A methionine on a loop of the target, a fasciclin domain protein from Euryarchaeota, lay against leucine, phenylalanine and tyrosine side chains from a 92-residue minibinder. All structures and binding outcomes described here were computed, not measured.

Target sequence: MKNIIETILDMGNFNTFVEAVKIASLKDFLTSTGPLTVFVPQDSAFASIDEEELNSLLKNNAKLEETLKFHIVSGKYTISDLIKIAEMKKEEKNKLTTLNGKEVALSPTILCFCANDLETVKLENSTVLMPDISCSNGILHVMDKVLIPK

Starting binder: SPISFEQFLFFLAVVASLSPEQGRQLFKTFFNYAGASEEDQDVLLEGYDLLAEKGLSKEEWRRIFKRLEEEFKREGFSPEQFKRVVVEAVNQ

Backbone model:
Amino acid sequence: MKNIIETILDMGNFNTFVEAVKIASLKDFLTSTGPLTVFVPQDSAFASIDEEELNSLLKNNAKLEETLKFHIVSGKYTISDLIKIAEMKKEEKNKLTTLNGKEVALSPTILCFCANDLETVKLENSTVLMPDISCSNGILHVMDKVLIPK
Amino acid sequence: SPISFEQFLFFLAVVASLSPEQGRQLFKTFFNYAGASEEDQDVLLEGYDLLAEKGLSKEEWRRIFKRLEEEFKREGFSPEQFKRVVVEAVNQ
């Protein structure tokens, strides 16, 4: 079974995220024993960020590292685990602490009413599109938008 | 592992809820993960592009999904069958 980095490379279409990981020197961490949960924005997810802002972020290692760590949670969280957390009624219990120390808020959502009720989760304003990608050192979830720490 | 038609239909519903650019990219990502050949991916993307270009209503999507489910149950899943059903559906 491939680790998180190998899996992202094999799937393709995560070129901006991989470049960012290299610049922030997080590759070795993402290949470590884990378990890790990583929320990976696909390349098209970066279209929501102004091109000038993205270039500025990629040139600032400290801010980039902080942003990338906001996409990483220690432990293994399946989509089922995330939905349970997102459905908690108390506001402080519907959150996960990310690797940068900041919390990300989870909420339940439904994709595509027209075909089926497809339960998924939002992390802040980003939606999990393709969940539960198993890796040797954790689990990946593909996101529609980049998570930006506040 | 081969993709079941149920997994394919679930994933098609996910990409149907996205913009054409995001949906197309996620479709390719899914088929790379599932180990589909480039030839099979090309056929599947042709079917997806026809659906995305049509600008279907929620009711039209629902009818197409039901038809796809019925056809896949009857004949099994293949990229060519998906494209054929989509071509027939968008031409009605």

That methionine was target M130, and its partners were L26, F30 and Y33 on binder helix 2. Binder helices 1 and 4 met the target's stretch from L111 to L118. Each round edited the best design so far, called the reference, and was judged against it.

## Round 1: T29I and S37P

Binder T29, on helix 2, lay against target M11 and F14 and hydrogen-bonded to N13, while binder loop residue S37 had no lasting target contact. Together, T29I and S37P were predicted to favor complex formation, and both were kept.

I29 lost the hydrogen bond but nestled among target M11, N13, F14 and Q42; P37 remained outside the interface. Broader packing may have outweighed the lost bond, though proline could also have stiffened the loop.

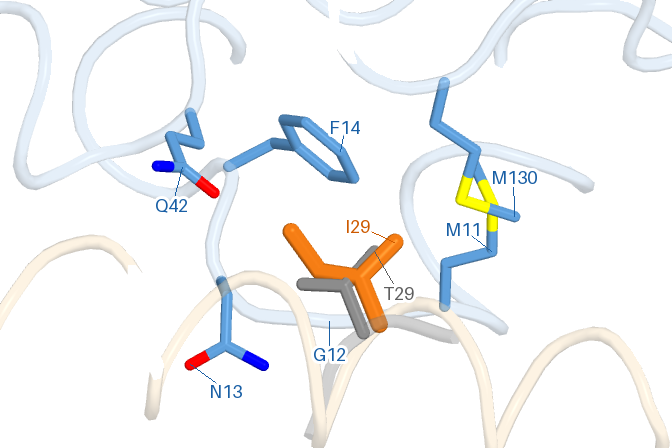
T29I, with the old side chain gray, the new one orange, and target residues including M11, N13, F14 and Q42 blue. The close-ups each come from a single predicted structure, whose polar contacts are dashed; the text follows the consensus of the predictions, so the two can differ.

## Round 2: L18W, E21H and K58M

Binder loop residue L18 rested on target L129, E21 on helix 2 met target S44, and K58 on helix 4 grazed target C114. The edits brought a large predicted regression and were dropped.

The variant could not be placed reliably on the target. Tryptophan may have been too bulky beside L129, but its effect was not isolated.

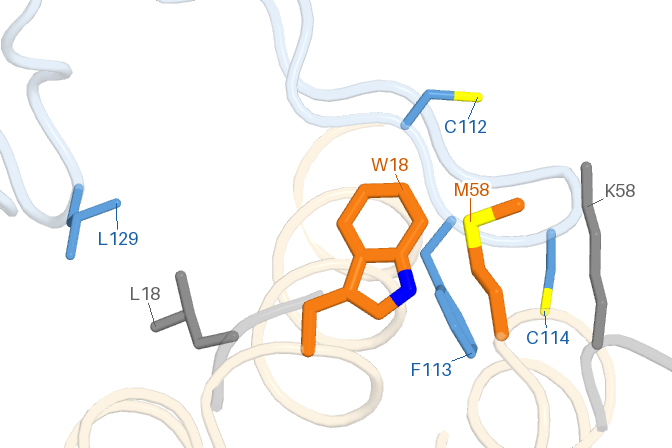
L18W and K58M laid onto the earlier design's pose, with target C112, F113, C114 and L129.

## Round 3: Q22L and Y33V

On binder helix 2, Q22 made backbone-mediated hydrogen bonds with target Q42 and D144, while Y33 covered target M11, M130 and I133. The variant was expected to be a far worse binder, so the reference stood.

No dependable complex emerged. Leucine's side chain cannot hydrogen-bond and valine lacks tyrosine's reach, so either loss could have mattered.

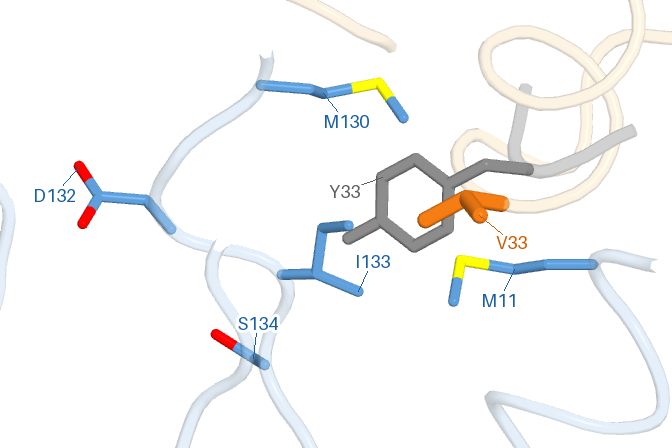
Y33V with target M11, M130 and I133.

## Round 4: V14I and R62K

Binder V14, on helix 1, contacted target L111, and R62, on helix 4, leaned on target C114. In the model, V14I with R62K favored association, and this design became the reference.

I14 now met target L118, K62 only brushed target C114, and binder L26 lost contact with target M130. Isoleucine's extra carbon may have suited this leucine-rich surface, although the edits were not tested separately.

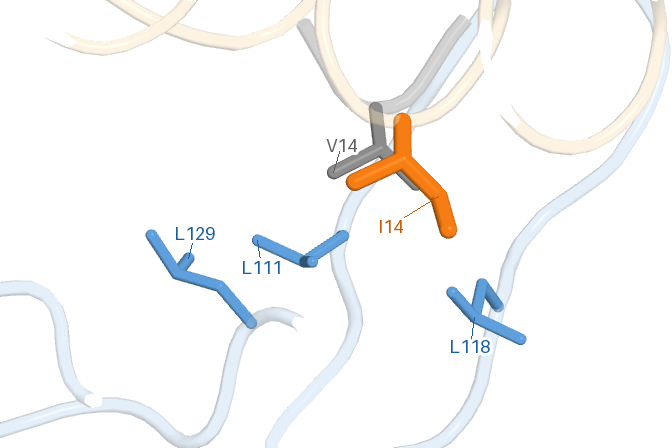
V14I with target L111, L118 and L129.

## Round 5: A13I and F30N

Binder A13, on helix 1, skimmed target F113, and F30, on helix 2, pressed against target M130. The computed result was a large step back, and neither edit was retained.

The binding arrangement became uncertain. A polar asparagine probably made a poor partner for methionine, and isoleucine may have crowded the target near F113.

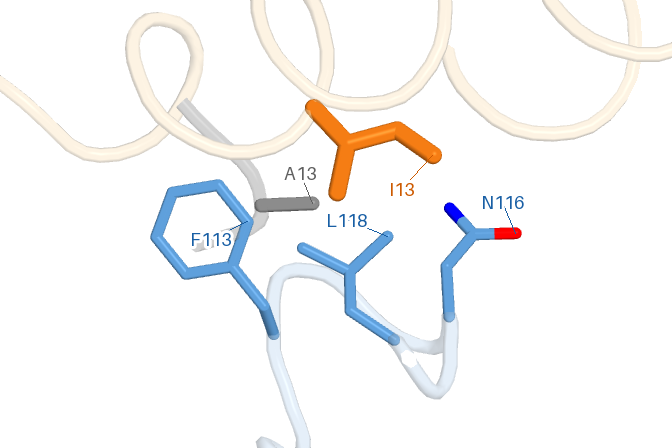
A13I with target F113, N116 and L118.

## Round 6: A13G

This edit removed the methyl group of binder A13, which lay only just within reach of target F113. The variant was predicted to bind better, and glycine was carried forward.

G13 made no persistent target contact, so the contacts did not explain the gain. Glycine usually destabilizes a helix, but here it may have given neighboring residues room to settle.

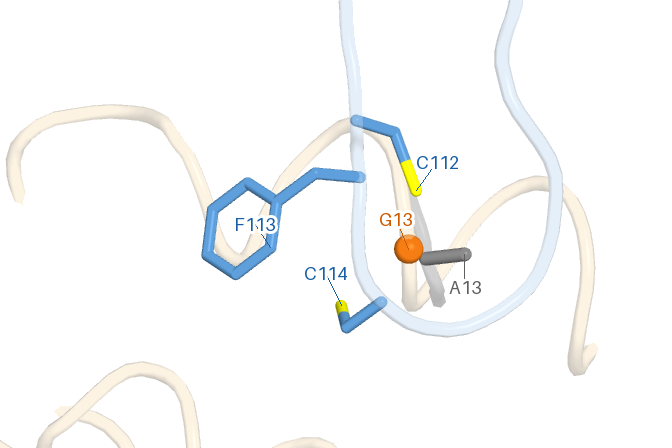
A13G with target C112, F113 and C114.

## Round 7: Q25K, L26I and I29T

On binder helix 2, Q25 sat among target N13, Q42, D43 and S44, hydrogen-bonding to the last two. L26 touched target L129 and had a backbone hydrogen bond with Q42, while I29 occupied its site beside target F14. The edits were predicted to strongly disfavor complex formation and were discarded.

No trustworthy placement was found. Losing glutamine's amide, branching position 26 nearer the backbone and undoing T29I could each have contributed.

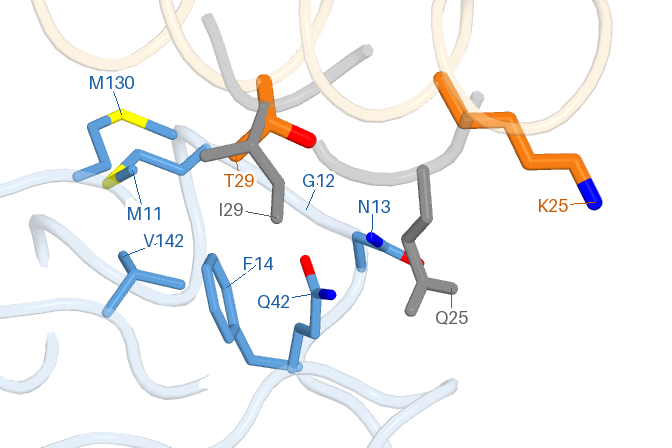
I29T and Q25K with target M11, N13, F14 and Q42.

## Round 8: K28Q

Binder K28, on helix 2, made only glancing contact with target M11 and N13. K28Q produced essentially no predicted change and was not adopted.

Q28 touched the same residues just as lightly, and binder K62 lost its packing against target C114. Position 28 apparently contributed little in this setting.

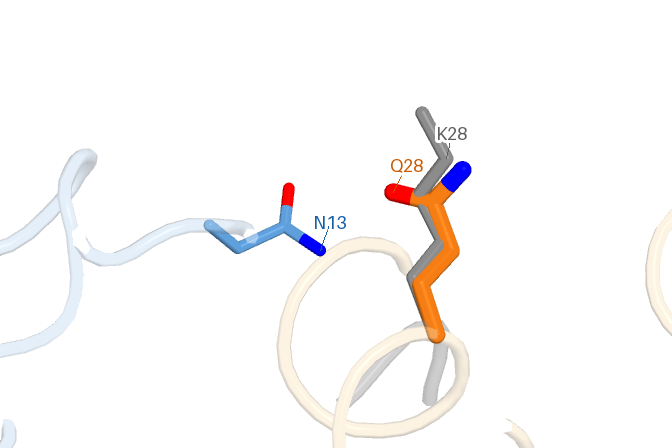
K28Q with target N13.

## Round 9: Q22R

Arginine replaced binder Q22, the hydrogen-bonding partner of target Q42 and D144. The variant was modelled as a far worse binder, and glutamine stayed.

R22 still bonded to the backbone of target D144, but both it and binder L26 lost their backbone hydrogen bonds with target Q42. Binder E21 left target S44, and binder K58 shifted from target F113 to C114. The longer, charged side chain may have pushed helix 2 out of position.

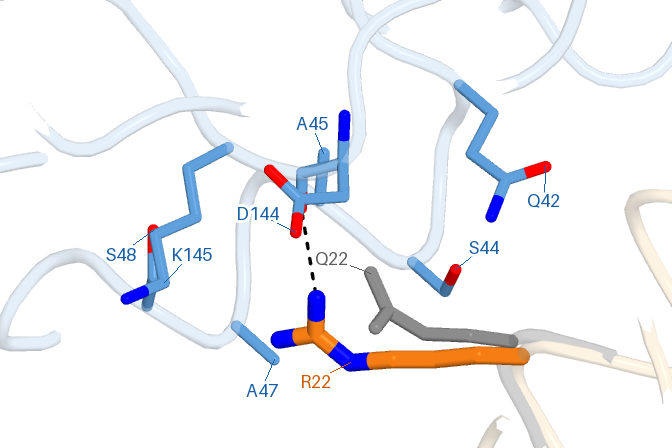
Q22R with target Q42, S44, D144 and K145.

## Round 10: Q25S and L26Q

Binder Q25 hydrogen-bonded to target D43 and S44, while its neighbor L26 engaged target L129 and Q42. The pair of edits heavily disfavored the computed complex and was set aside.

The model offered no reliable geometry. Serine was probably too short to reproduce glutamine's bonds, and Q26 would have brought a polar group to a hydrophobic surface.

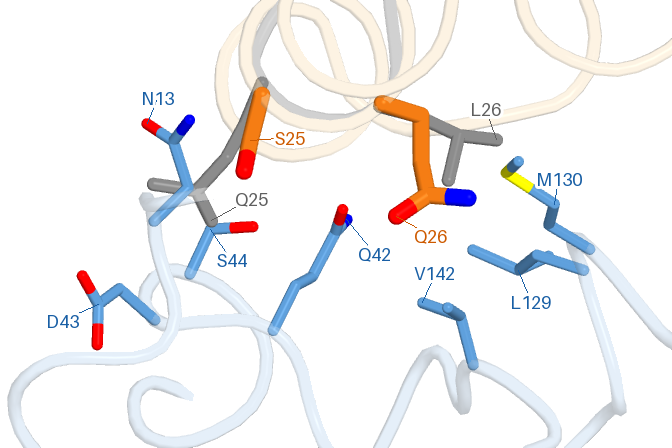
Q25S and L26Q laid onto the earlier design's pose, with target Q42, D43, S44 and L129.

## Round 11: L26I and N32I

Binder L26 lay beside target L129 and Q42. Farther along helix 2, N32 touched target M11 and hydrogen-bonded to its backbone. The two isoleucines gave a large predicted decline, leaving the reference unchanged.

The binder's position was unresolved. I32 could not supply a side-chain hydrogen bond, and position 26 may have needed leucine's shape as well as its hydrophobicity.

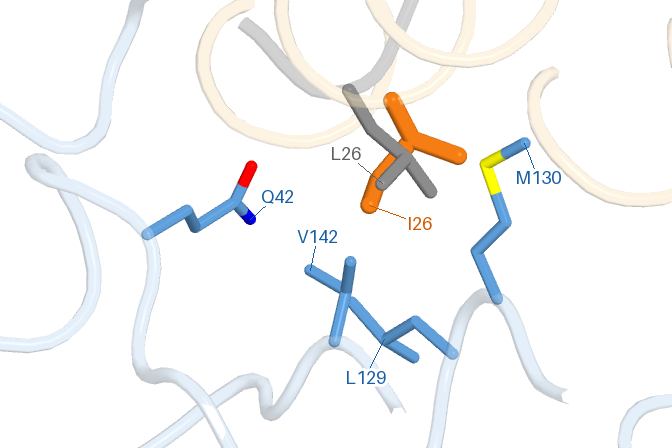
L26I with target Q42, L129, M130 and V142.

## Round 12: F11Y and V15A

On binder helix 1, F11 rested against target M130, whereas V15 had no regular target partner. The variant was expected to bind about as well as the reference, which was retained.

Y11 still met target M130 and A15 stayed clear, although binder L26 lost its bond with target Q42 and binder K58 left target F113. Preserving the aromatic ring probably made F11Y tolerable.

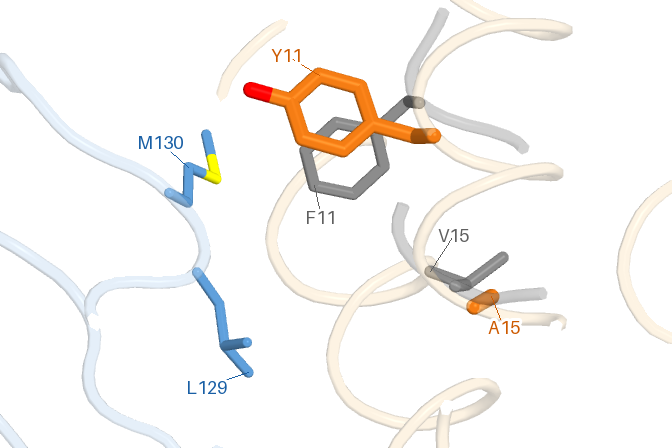
F11Y and V15A with target L129 and M130.

## Round 13: Q25Y, K28L and F30L

Binder Q25 bonded to target D43 and S44, K28 grazed target M11 and N13, and F30 met target M130. The edits were predicted to make association far less favorable, and none was kept.

No convincing complex resulted. Tyrosine may have overfilled glutamine's polar site, and leucine may have covered the methionine less well than a ring.

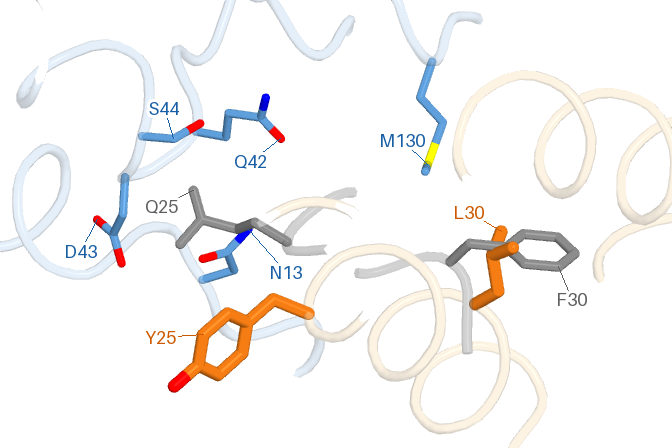
Q25Y and F30L with target N13, Q42, D43, S44 and M130.

## Round 14: S17D, K28Q and Y33A

Binder S17, on helix 1, brushed target L111, K28 skirted target M11 and N13, and Y33 spanned target M11, M130 and I133. The prediction fell far below the reference, which remained in place.

New contacts could not be assigned with confidence. Since K28Q alone had been neutral, the likelier causes were the missing ring or the new charge beside a leucine.

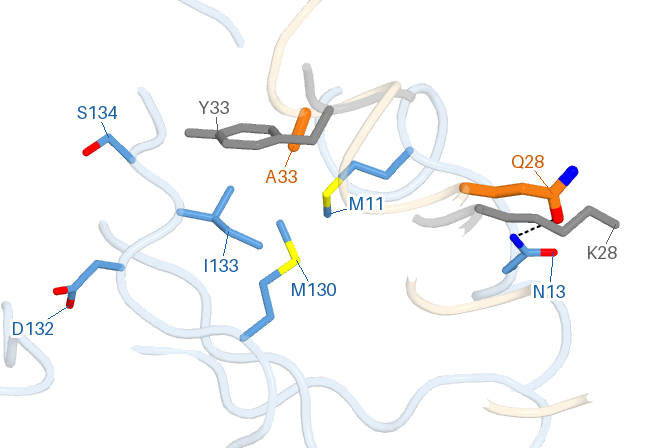
Y33A and K28Q with target M11, N13, M130 and I133.

## Round 15: F10K, F11Y and K28Q

On binder helix 1, F10 contacted target N116 and L118, and F11 met target M130; on helix 2, K28 lightly touched target M11 and N13. The variant was predicted to be a better binder and became the reference.

K10 retained target L118, presumably through its hydrocarbon stem, and Y11 retained M130. Q28 now packed against and hydrogen-bonded to target N13. Binder I29 reached target V142, while binder Q25 and L26 lost contacts with target Q42. Because F11Y and K28Q had each appeared in a neutral round, the gain may have come from F10K or from the combination.

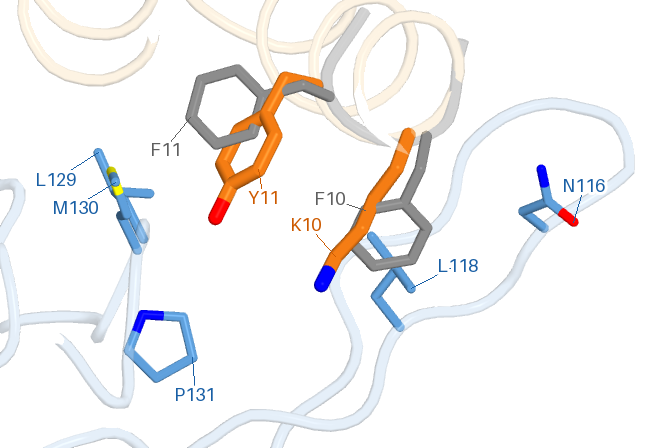
F10K and F11Y with target N116, L118 and M130.

## Round 16: N32H and Y33H

Binder N32 bonded to the backbone of target M11, and Y33 bridged target M11, M130 and I133. The histidines disfavored the modelled complex and were not kept.

H32 still touched target M11 but hydrogen-bonded to D10 instead, while H33 held target M11 and M130 but lost I133. Binder Q25 gained contacts with target N13 and Q42, whereas binder I29 lost target M11 and V142. The new polar contacts apparently did not repay the lost hydrophobic packing.

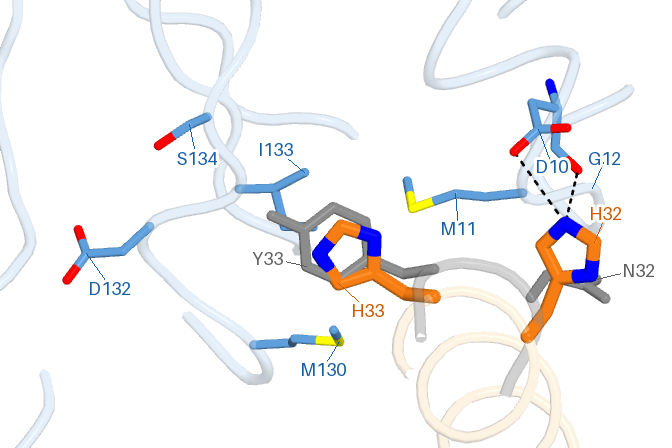
Y33H and N32H with target D10, M11, M130 and I133.

## The resulting design

The best design came from round 15 and was predicted to be a far better binder than the start, with a confidently modelled interface. It carried F10K, F11Y, A13G, V14I, K28Q, T29I, S37P and R62K.

Final binder: SPISFEQFLKYLGIVASLSPEQGRQLFQIFFNYAGAPEEDQDVLLEGYDLLAEKGLSKEEWKRIFKRLEEEFKREGFSPEQFKRVVVEAVNQ

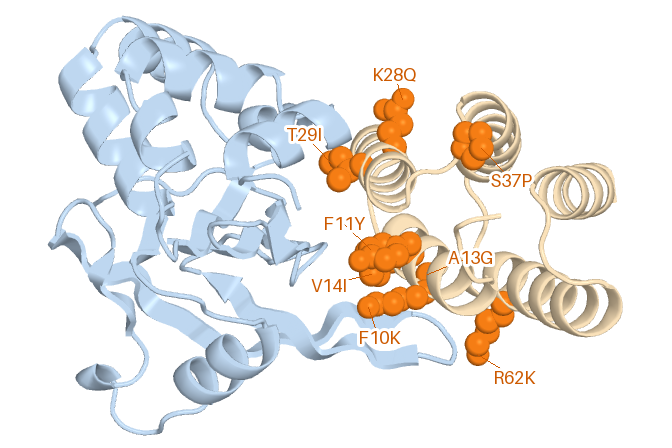
The final complex, with the target pale blue, the binder pale orange and side chains that differ from the start as orange spheres.

The predictions favored an interface carried by binder helix 2. Its polar contacts used amides: Q22 at the backbone of target D144, Q25 at target S44, Q28 at target N13 and N32 at the backbone of target M11. Its hydrophobic contacts used I29 beside target F14 and V142, L26 and F30 against target M130, and the large ring of Y33 reaching target I133. In support, the favored binder had glycine at 13, an aromatic ring at 11, K10 and I14 against target L118, and W61 and F65 against target F113.

The predictions argued most directly against arginine at binder position 22. They also discouraged replacing Q25, L26, F30 or N32, or shrinking Y33, although those warnings came only from combined edits.